User: How can a nanobody grip a surface where exposed hydrophobic side chains lie among charges of both signs? The target is a LytR/AlgR family response regulator transcription factor from Runella, possibly just one domain.

Target: MNRFVSVFITEILYIRSDVNYCYVYLRDGRKFLIAKTLKEYNDQLDAFLFARIHKSYLVNLSAIESCNYAGYEIRLYNGICLPIARRKRKVFFQQYTQAFALLPRLAS

Starting nanobody: QVQLVESGGGLVQVGGSLRLSCVVSGSVSRLNFVGWYRQAPGKRREMVADIMLGRYIYYAGSVKGRFTISRDNAKKTSYLQMNNVKPEDTGVYYCRLLVGTSYWGQGTQVTVSS

Here is the predicted structure of the unmutated complex.
């Protein structure tokens, strides 16, 4: 009988696609290999919390320390740098900005 | 023109409590993505607690059950309540607000003495 480790979405730092599997990286350094596609995670996770920055990466927006748009990468809080795909840079920037633009909409 | 100012840091005895405040000024009325981070000498800055979308809360394992993050949108203030502090909690504590970009405070020093 297989057992699953349950994780809260708030604990997820980023998810990396590896062929037919995903590695789910947690903020505390733990890593899990899950037989789930990155599309399945992207469809299930809140677009205001997670962004698909690369064909291989889905990242927790609140974990982003800085964005180097010219260098096509982001830096996470734990020091990890992840690439932004050239084709996804504009969409990611719109999503990242839109995630925080809800603050003006919600604030008014 | 968003500015963050932390306060409430200082010297605290092991096992004691301390409450940090982060007052946000500028064109912000809701603190939907606000977090607290800390940096000990010679170490990388680490996330301590994080509020996401004004509702989801994360705590680092080392502080879970001892620290509580909160925010008051009316006062534009985030709080970090630190209870049962330990020597490893010593460091500079920063608040961070995500509003189209990251805004950081200048930090407040917390020193836990035995």

Reply: It has to cover the greasy patches while finding partners for any polar groups it buries. All structures and binding outcomes here are computed, not measured. Nanobody numbering is sequential, and each variant is compared with the reference, the best design so far.

User: Take R30V with R96Y. In CDR1, Arg30 grazes target Leu106; in CDR3, Arg96 hydrogen-bonds to the target backbone at Ser62 and Ile64.

Reply: The pair is far less likely to bind, by the model, and has no reliable pose. Tyrosine may be unable to replace arginine's hydrogen bonds, but either mutation could be responsible.

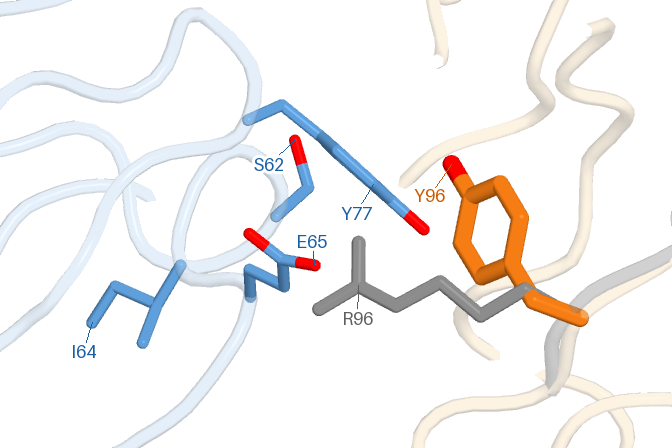
R96Y laid onto the earlier pose near target Ser62, Ile64 and Glu65, with the old side chain gray, the new orange and target residues blue. Throughout, dashed lines are the polar contacts of just the one model drawn; some don't hold up in repeat predictions, and the text doesn't count them.

User: What about M52W with L98K? Met52 in CDR2 touches target Thr10 and Ser62, and Leu98 in CDR3 touches target Ser62 and Phe100.

Reply: This is a predicted gain and becomes the reference. The pose shifts: Trp52 lies against target Leu49, Ser62, Ala99 and Phe100 and hydrogen-bonds to Phe48's backbone. Lys98 keeps contact with target Phe100 and bonds to Glu65's backbone. Both plausibly combine nonpolar contact with a hydrogen-bond donor, though their shares are unknown.

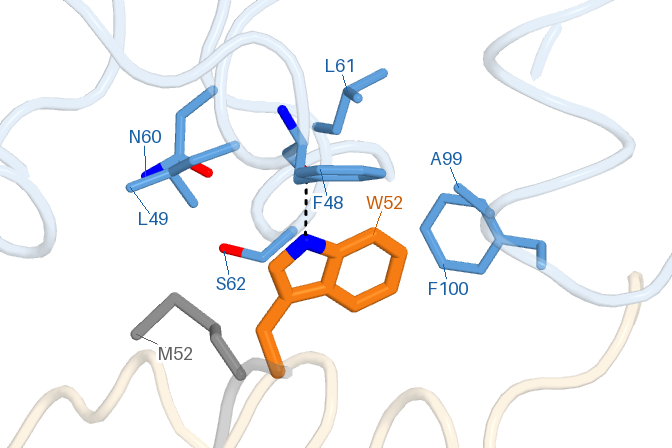
M52W among target Phe48, Leu49, Ser62, Ala99 and Phe100.

User: Asp50 in CDR2 forms a salt bridge with target Arg27. What does D50E do?

Reply: It is far inferior by the score, with no dependable pose. The charge is unchanged, so the extra methylene probably misplaces the carboxylate.

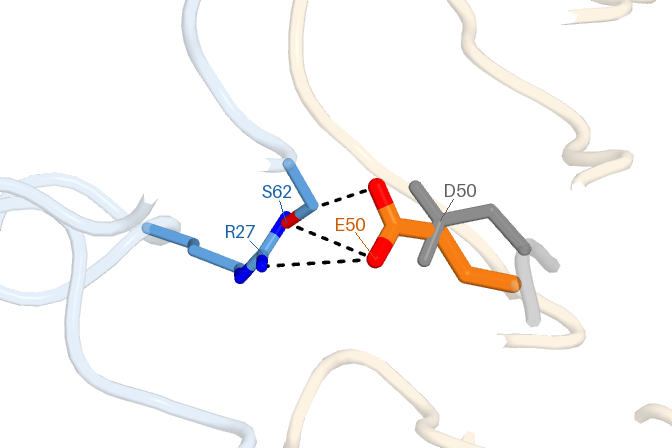
D50E beside target Arg27 and Ser62.

User: And D50Y with Y56V? Besides Asp50's bridge, this affects CDR2's Tyr56, which touches target Ile9, Thr10, Asp46 and Leu49 and hydrogen-bonds to Asp46.

Reply: The predicted loss is large, and the model cannot place the nanobody with confidence. Removing a charge pair and an aromatic contact together leaves the cause ambiguous.

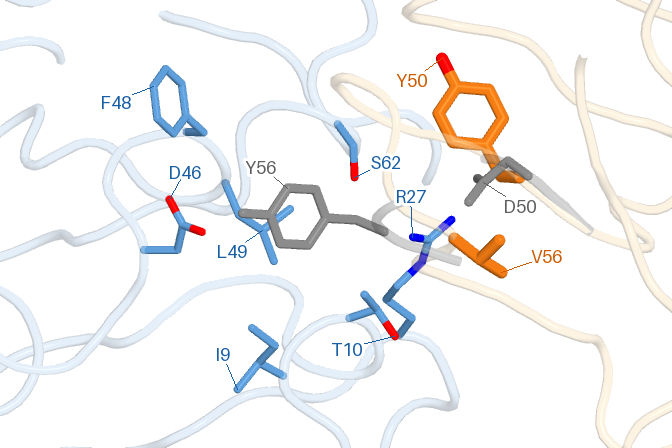
D50Y and Y56V laid onto the earlier pose near target Arg27, Asp46 and Leu49.

User: How does D50Y fare alone, replacing only the partner of target Arg27?

Reply: It too is far less likely to bind, by the model, and lacks a trustworthy pose. This mutation suffices for the loss, presumably because a bulky neutral ring cannot substitute for a short acid.

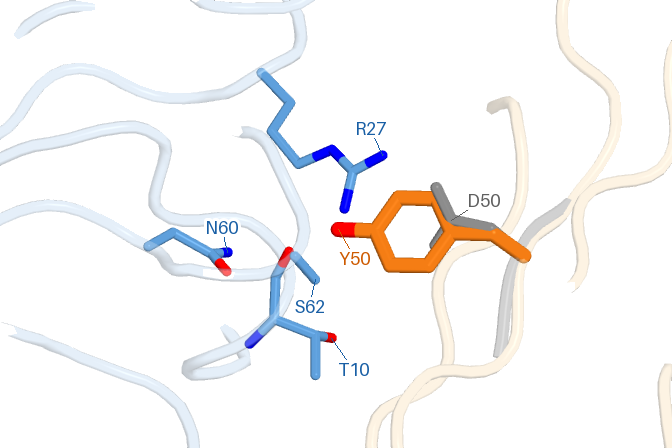
D50Y laid onto the earlier pose near target Arg27 and Ser62.

User: Arg30 has no steady target contact in this reference. What happens with R30K?

Reply: A large predicted loss follows. Lys30 has no steady contact either. Elsewhere, nanobody Asn32 loses a hydrogen bond and Lys98 changes partners, but the contacts do not explain so big a drop.

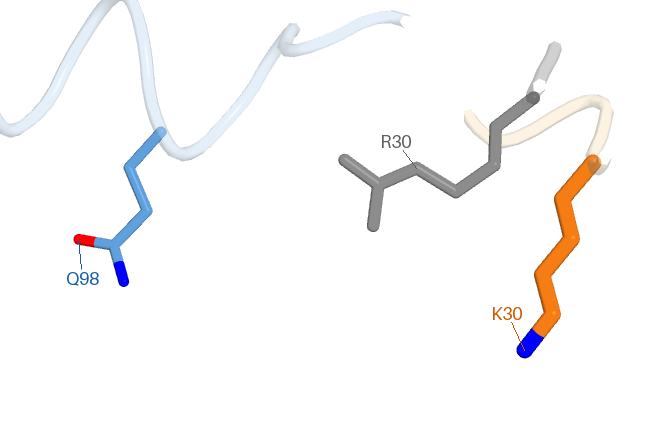
R30K near target Gln98.

User: What of Y56H, at the tyrosine that covers target Leu49 and bonds to Asp46?

Reply: By the score it is far inferior, and no convincing pose emerges. Histidine's smaller, more polar ring may cover this patch poorly.

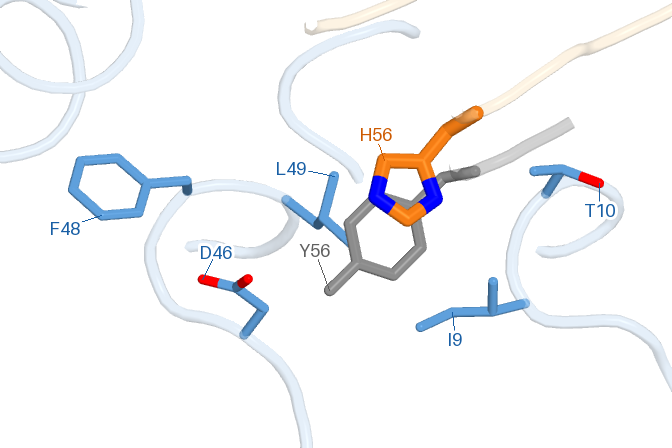
Y56H near target Thr10, Asp46 and Leu49.

User: Gly100 in CDR3 only brushes target Phe100 and Leu102. Does G100N matter?

Reply: The prediction is essentially unchanged, so the reference stays. Asn100 also just skims target Phe100, suggesting a peripheral position, and a few new contacts elsewhere bring no clear benefit.

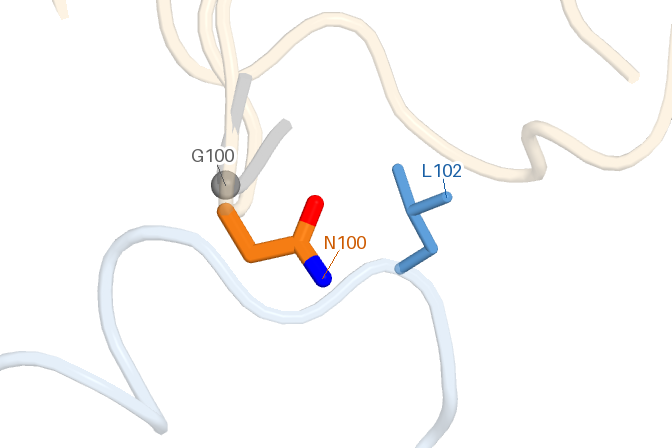
G100N near target Leu102.

User: Consider W52L with K98P. Trp52 spans target Leu49, Ser62, Ala99 and Phe100 and bonds to Phe48's backbone; Lys98 touches target Phe100 and bonds to Glu65's backbone.

Reply: The variant is less likely to bind, by the model. In a shifted pose, Leu52 touches only target Leu49, and Pro98 only Ser62. Neither side chain can donate a hydrogen bond, which, along with the reduced coverage, likely explains the decline.

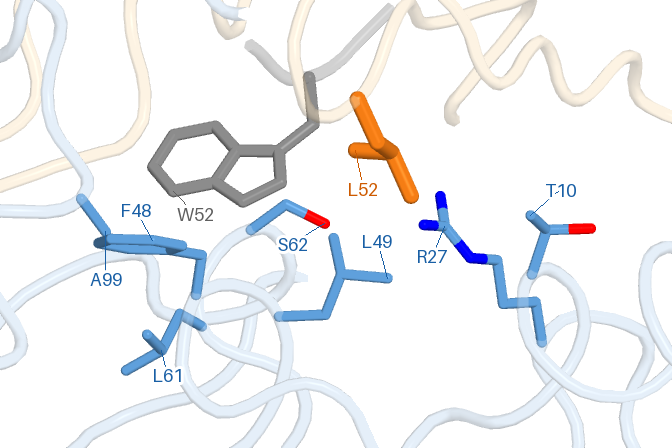
W52L near target Phe48, Leu49, Ser62 and Ala99.

User: How about I57V with S102T? The backbone of Ile57 in CDR2 hydrogen-bonds to target Thr10, while Ser102 in CDR3 grazes target Glu65.

Reply: Together they bring a large predicted loss and no reliable pose. The contacts offer no explanation, since valine retains the backbone groups and threonine the hydroxyl.

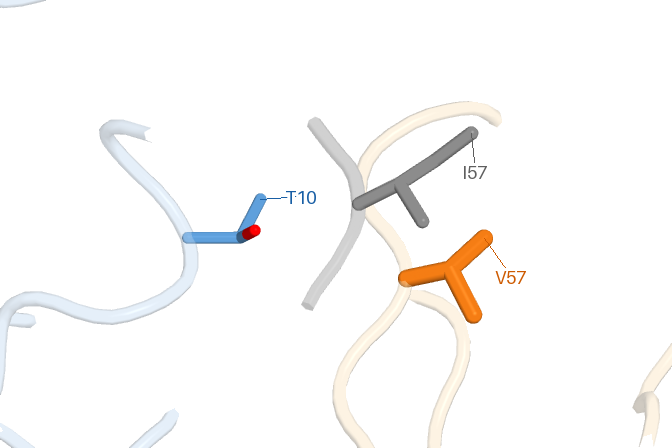
I57V beside target Thr10.

User: Y56F keeps the ring that touches target Leu49 but removes the hydroxyl near Asp46. What results?

Reply: It is far inferior by the score, without a credible pose. Only the hydroxyl differs, so its hydrogen bond to target Asp46 appears important.

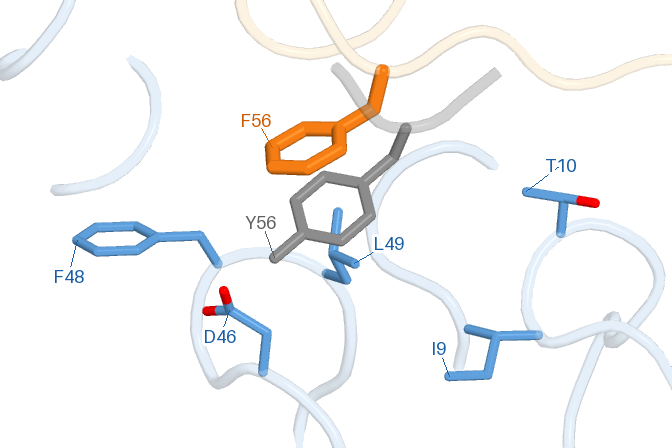
Y56F near target Asp46, Phe48 and Leu49.

User: Arg96 now forms a salt bridge with target Glu65. What does R96K do?

Reply: The variant is more likely to bind, by the model, and is the new reference. Lys96 keeps the bridge, while nanobody Asn32 engages target Phe100 and Tyr56 trades target Ile9 for Phe48. The slimmer cation may let the loops settle more closely.

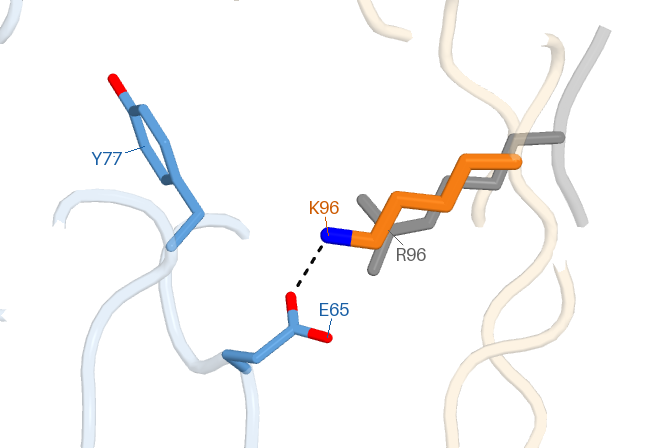
R96K near target Glu65 and Tyr77.

User: Suppose W52M and K98L restore the starting residues. Trp52 currently bonds to target Phe48's backbone and reaches from Leu49 to Phe100; Lys98 touches target Phe100 and bonds to the backbone of Ser62 and Ile64.

Reply: That is a large predicted loss. The pose moves, Met52 lies toward target Thr10 and Arg27, and Leu98 touches target Tyr96 and Phe100. Their hydrogen bonds disappear, as does Tyr56's to target Asp46, supporting the value of the tryptophan and lysine as a pair.

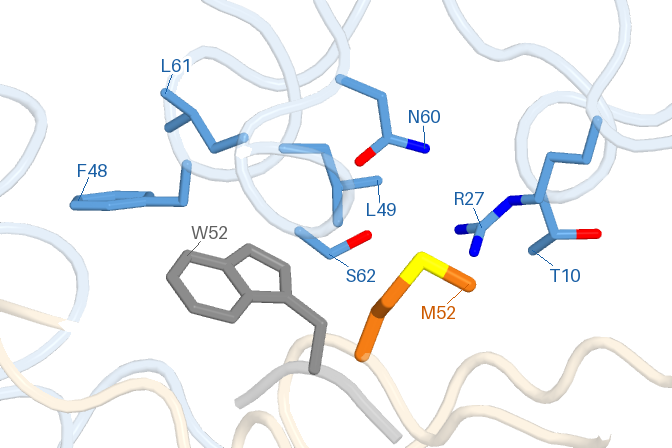
W52M near target Thr10, Arg27, Leu49 and Ser62.

User: Asn32 in CDR1 rests on target Phe100 and hydrogen-bonds to its backbone. What about N32P?

Reply: It is superior by the score and takes over as the reference. Pro32 lies against target Phe100 and Leu103, while nanobody Arg30 now bonds to Phe100's backbone and Leu53 reaches target Leu103. Proline probably suits this hydrophobic patch and may also stiffen the loop.

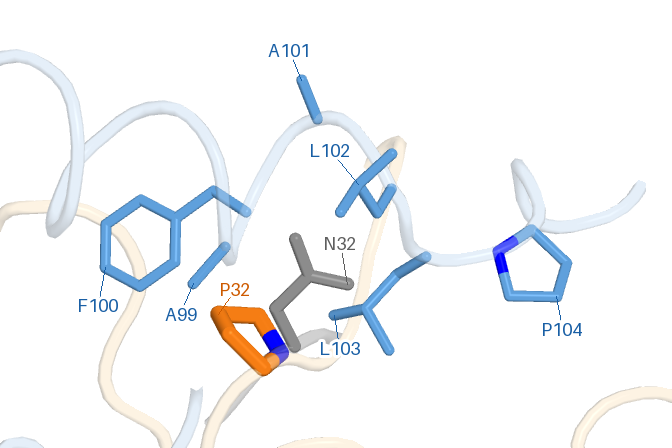
N32P near target Phe100 and Leu103.

User: In this background Asp50 still pairs with target Arg27. How does D50E fare here?

Reply: Again the predicted loss is large, with no dependable pose. The bridge seems to require aspartate's shorter reach in both backgrounds.

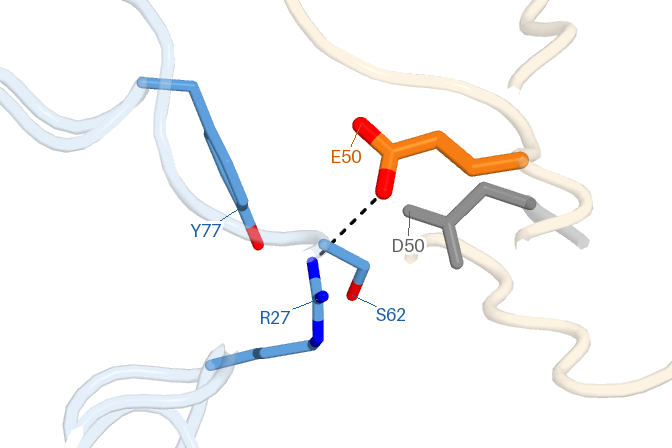
D50E near target Arg27, Ser62 and Tyr77.

User: Take L31V with W52N. Leu31 in CDR1 contacts target Leu106, and Trp52 contacts target Phe48, Leu49, Leu61, Ser62, Tyr96 and Phe100.

Reply: By the model, this variant is far less likely to bind. The pose shifts, Val31 has no steady contact, and Asn52 merely hydrogen-bonds to target Ser62. Both smaller side chains give up hydrophobic contact, so either could contribute.

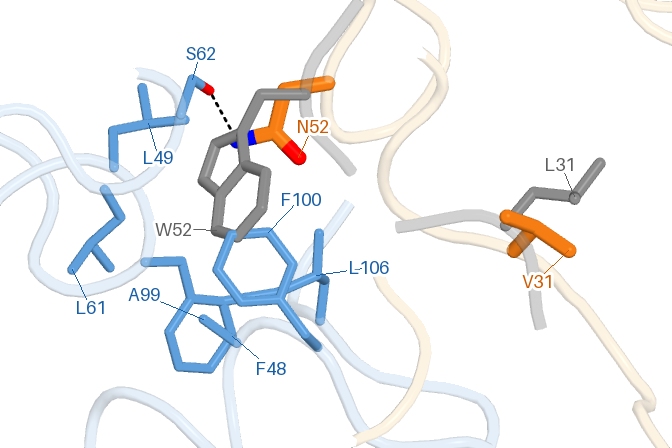
W52N and L31V near target Leu49, Ser62, Phe100 and Leu106.

User: Ser29 in CDR1 makes a backbone-to-backbone hydrogen bond with target Leu106. What does S29K change?

Reply: It comes out about level by the score, and the reference stands. The bond survives, presumably because it needs no side chain, and Lys29 approaches the like-charged target Arg105 without evident net cost.

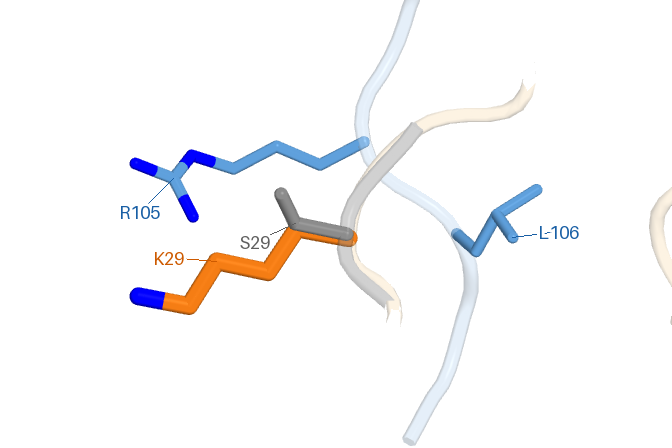
S29K near target Arg105 and Leu106.

User: And Y58R with G100M? Tyr58 in CDR2 lies on target Thr10, Glu11 and Arg27, while Gly100 skims target Phe100.

Reply: The combination is far inferior by the score. Met100 gains contact with target Phe93, Tyr96 and Phe100. Arg58 pairs with target Glu11 but sits near Arg27, and Asp50's bridge disappears. Disturbing that bridge may outweigh the new contacts, though neither mutation is isolated.

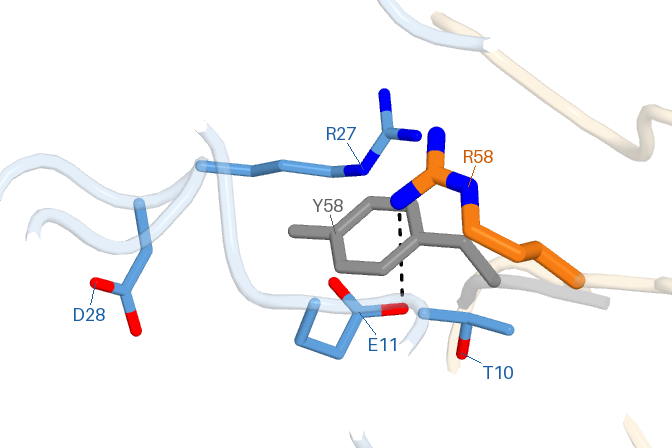
Y58R near target Thr10, Glu11 and Arg27.

User: What about S29A with Y56H? Ser29 has its backbone bond to target Leu106; Tyr56 touches target Asp46, Phe48 and Leu49 and hydrogen-bonds to Asp46.

Reply: This gives a predicted loss. Ala29 loses the backbone bond and only grazes target Leu103. His56 still bonds to target Asp46 but no longer covers Phe48. That hydrogen bond alone may be insufficient, although S29A could share the blame.

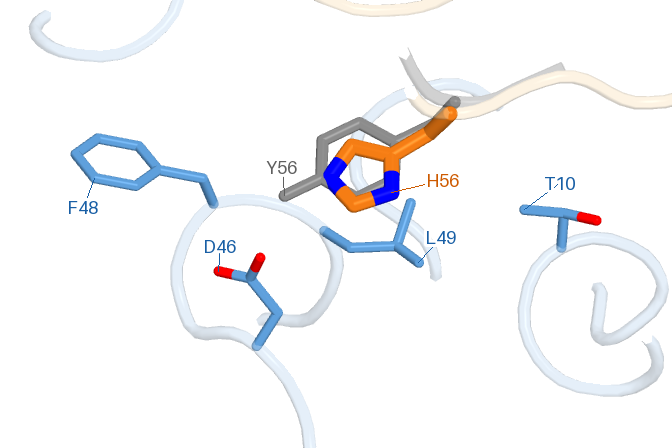
Y56H near target Thr10, Asp46, Phe48 and Leu49.

User: Which design is best overall, and what does this target want?

Reply: The best carries N32P, M52W, R96K and L98K. It has a confidently modelled interface and is far more likely to bind than the start, by the model.

Best design: QVQLVESGGGLVQVGGSLRLSCVVSGSVSRLPFVGWYRQAPGKRREMVADIWLGRYIYYAGSVKGRFTISRDNAKKTSYLQMNNVKPEDTGVYYCKLKVGTSYWGQGTQVTVSS

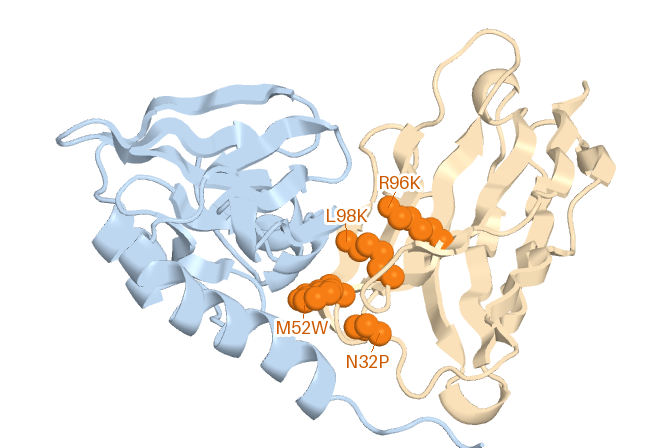
The whole final complex, target pale blue and nanobody pale orange, with side chains that differ from the start as orange spheres.

The predictions favor a CDR2 with a short acid, Asp50, facing target Arg27, a broad Trp52 between target Leu49 and Phe100, and Tyr56 offering both ring and hydroxyl around target Asp46. In CDR3, they favor Lys96 opposite target Glu65 and, alongside Trp52, Lys98 donating hydrogen bonds to the target backbone. In CDR1, they favor Pro32 against target Phe100 and Leu103, with Arg30 retained.

Nanobody positions 29 and 100 tolerate lysine and asparagine, respectively, without predicted benefit. The predictions argue against lengthening or neutralizing Asp50, replacing Tyr56 and, on evidence from paired mutations, shrinking Trp52 or putting a positive charge at position 58 beside target Arg27.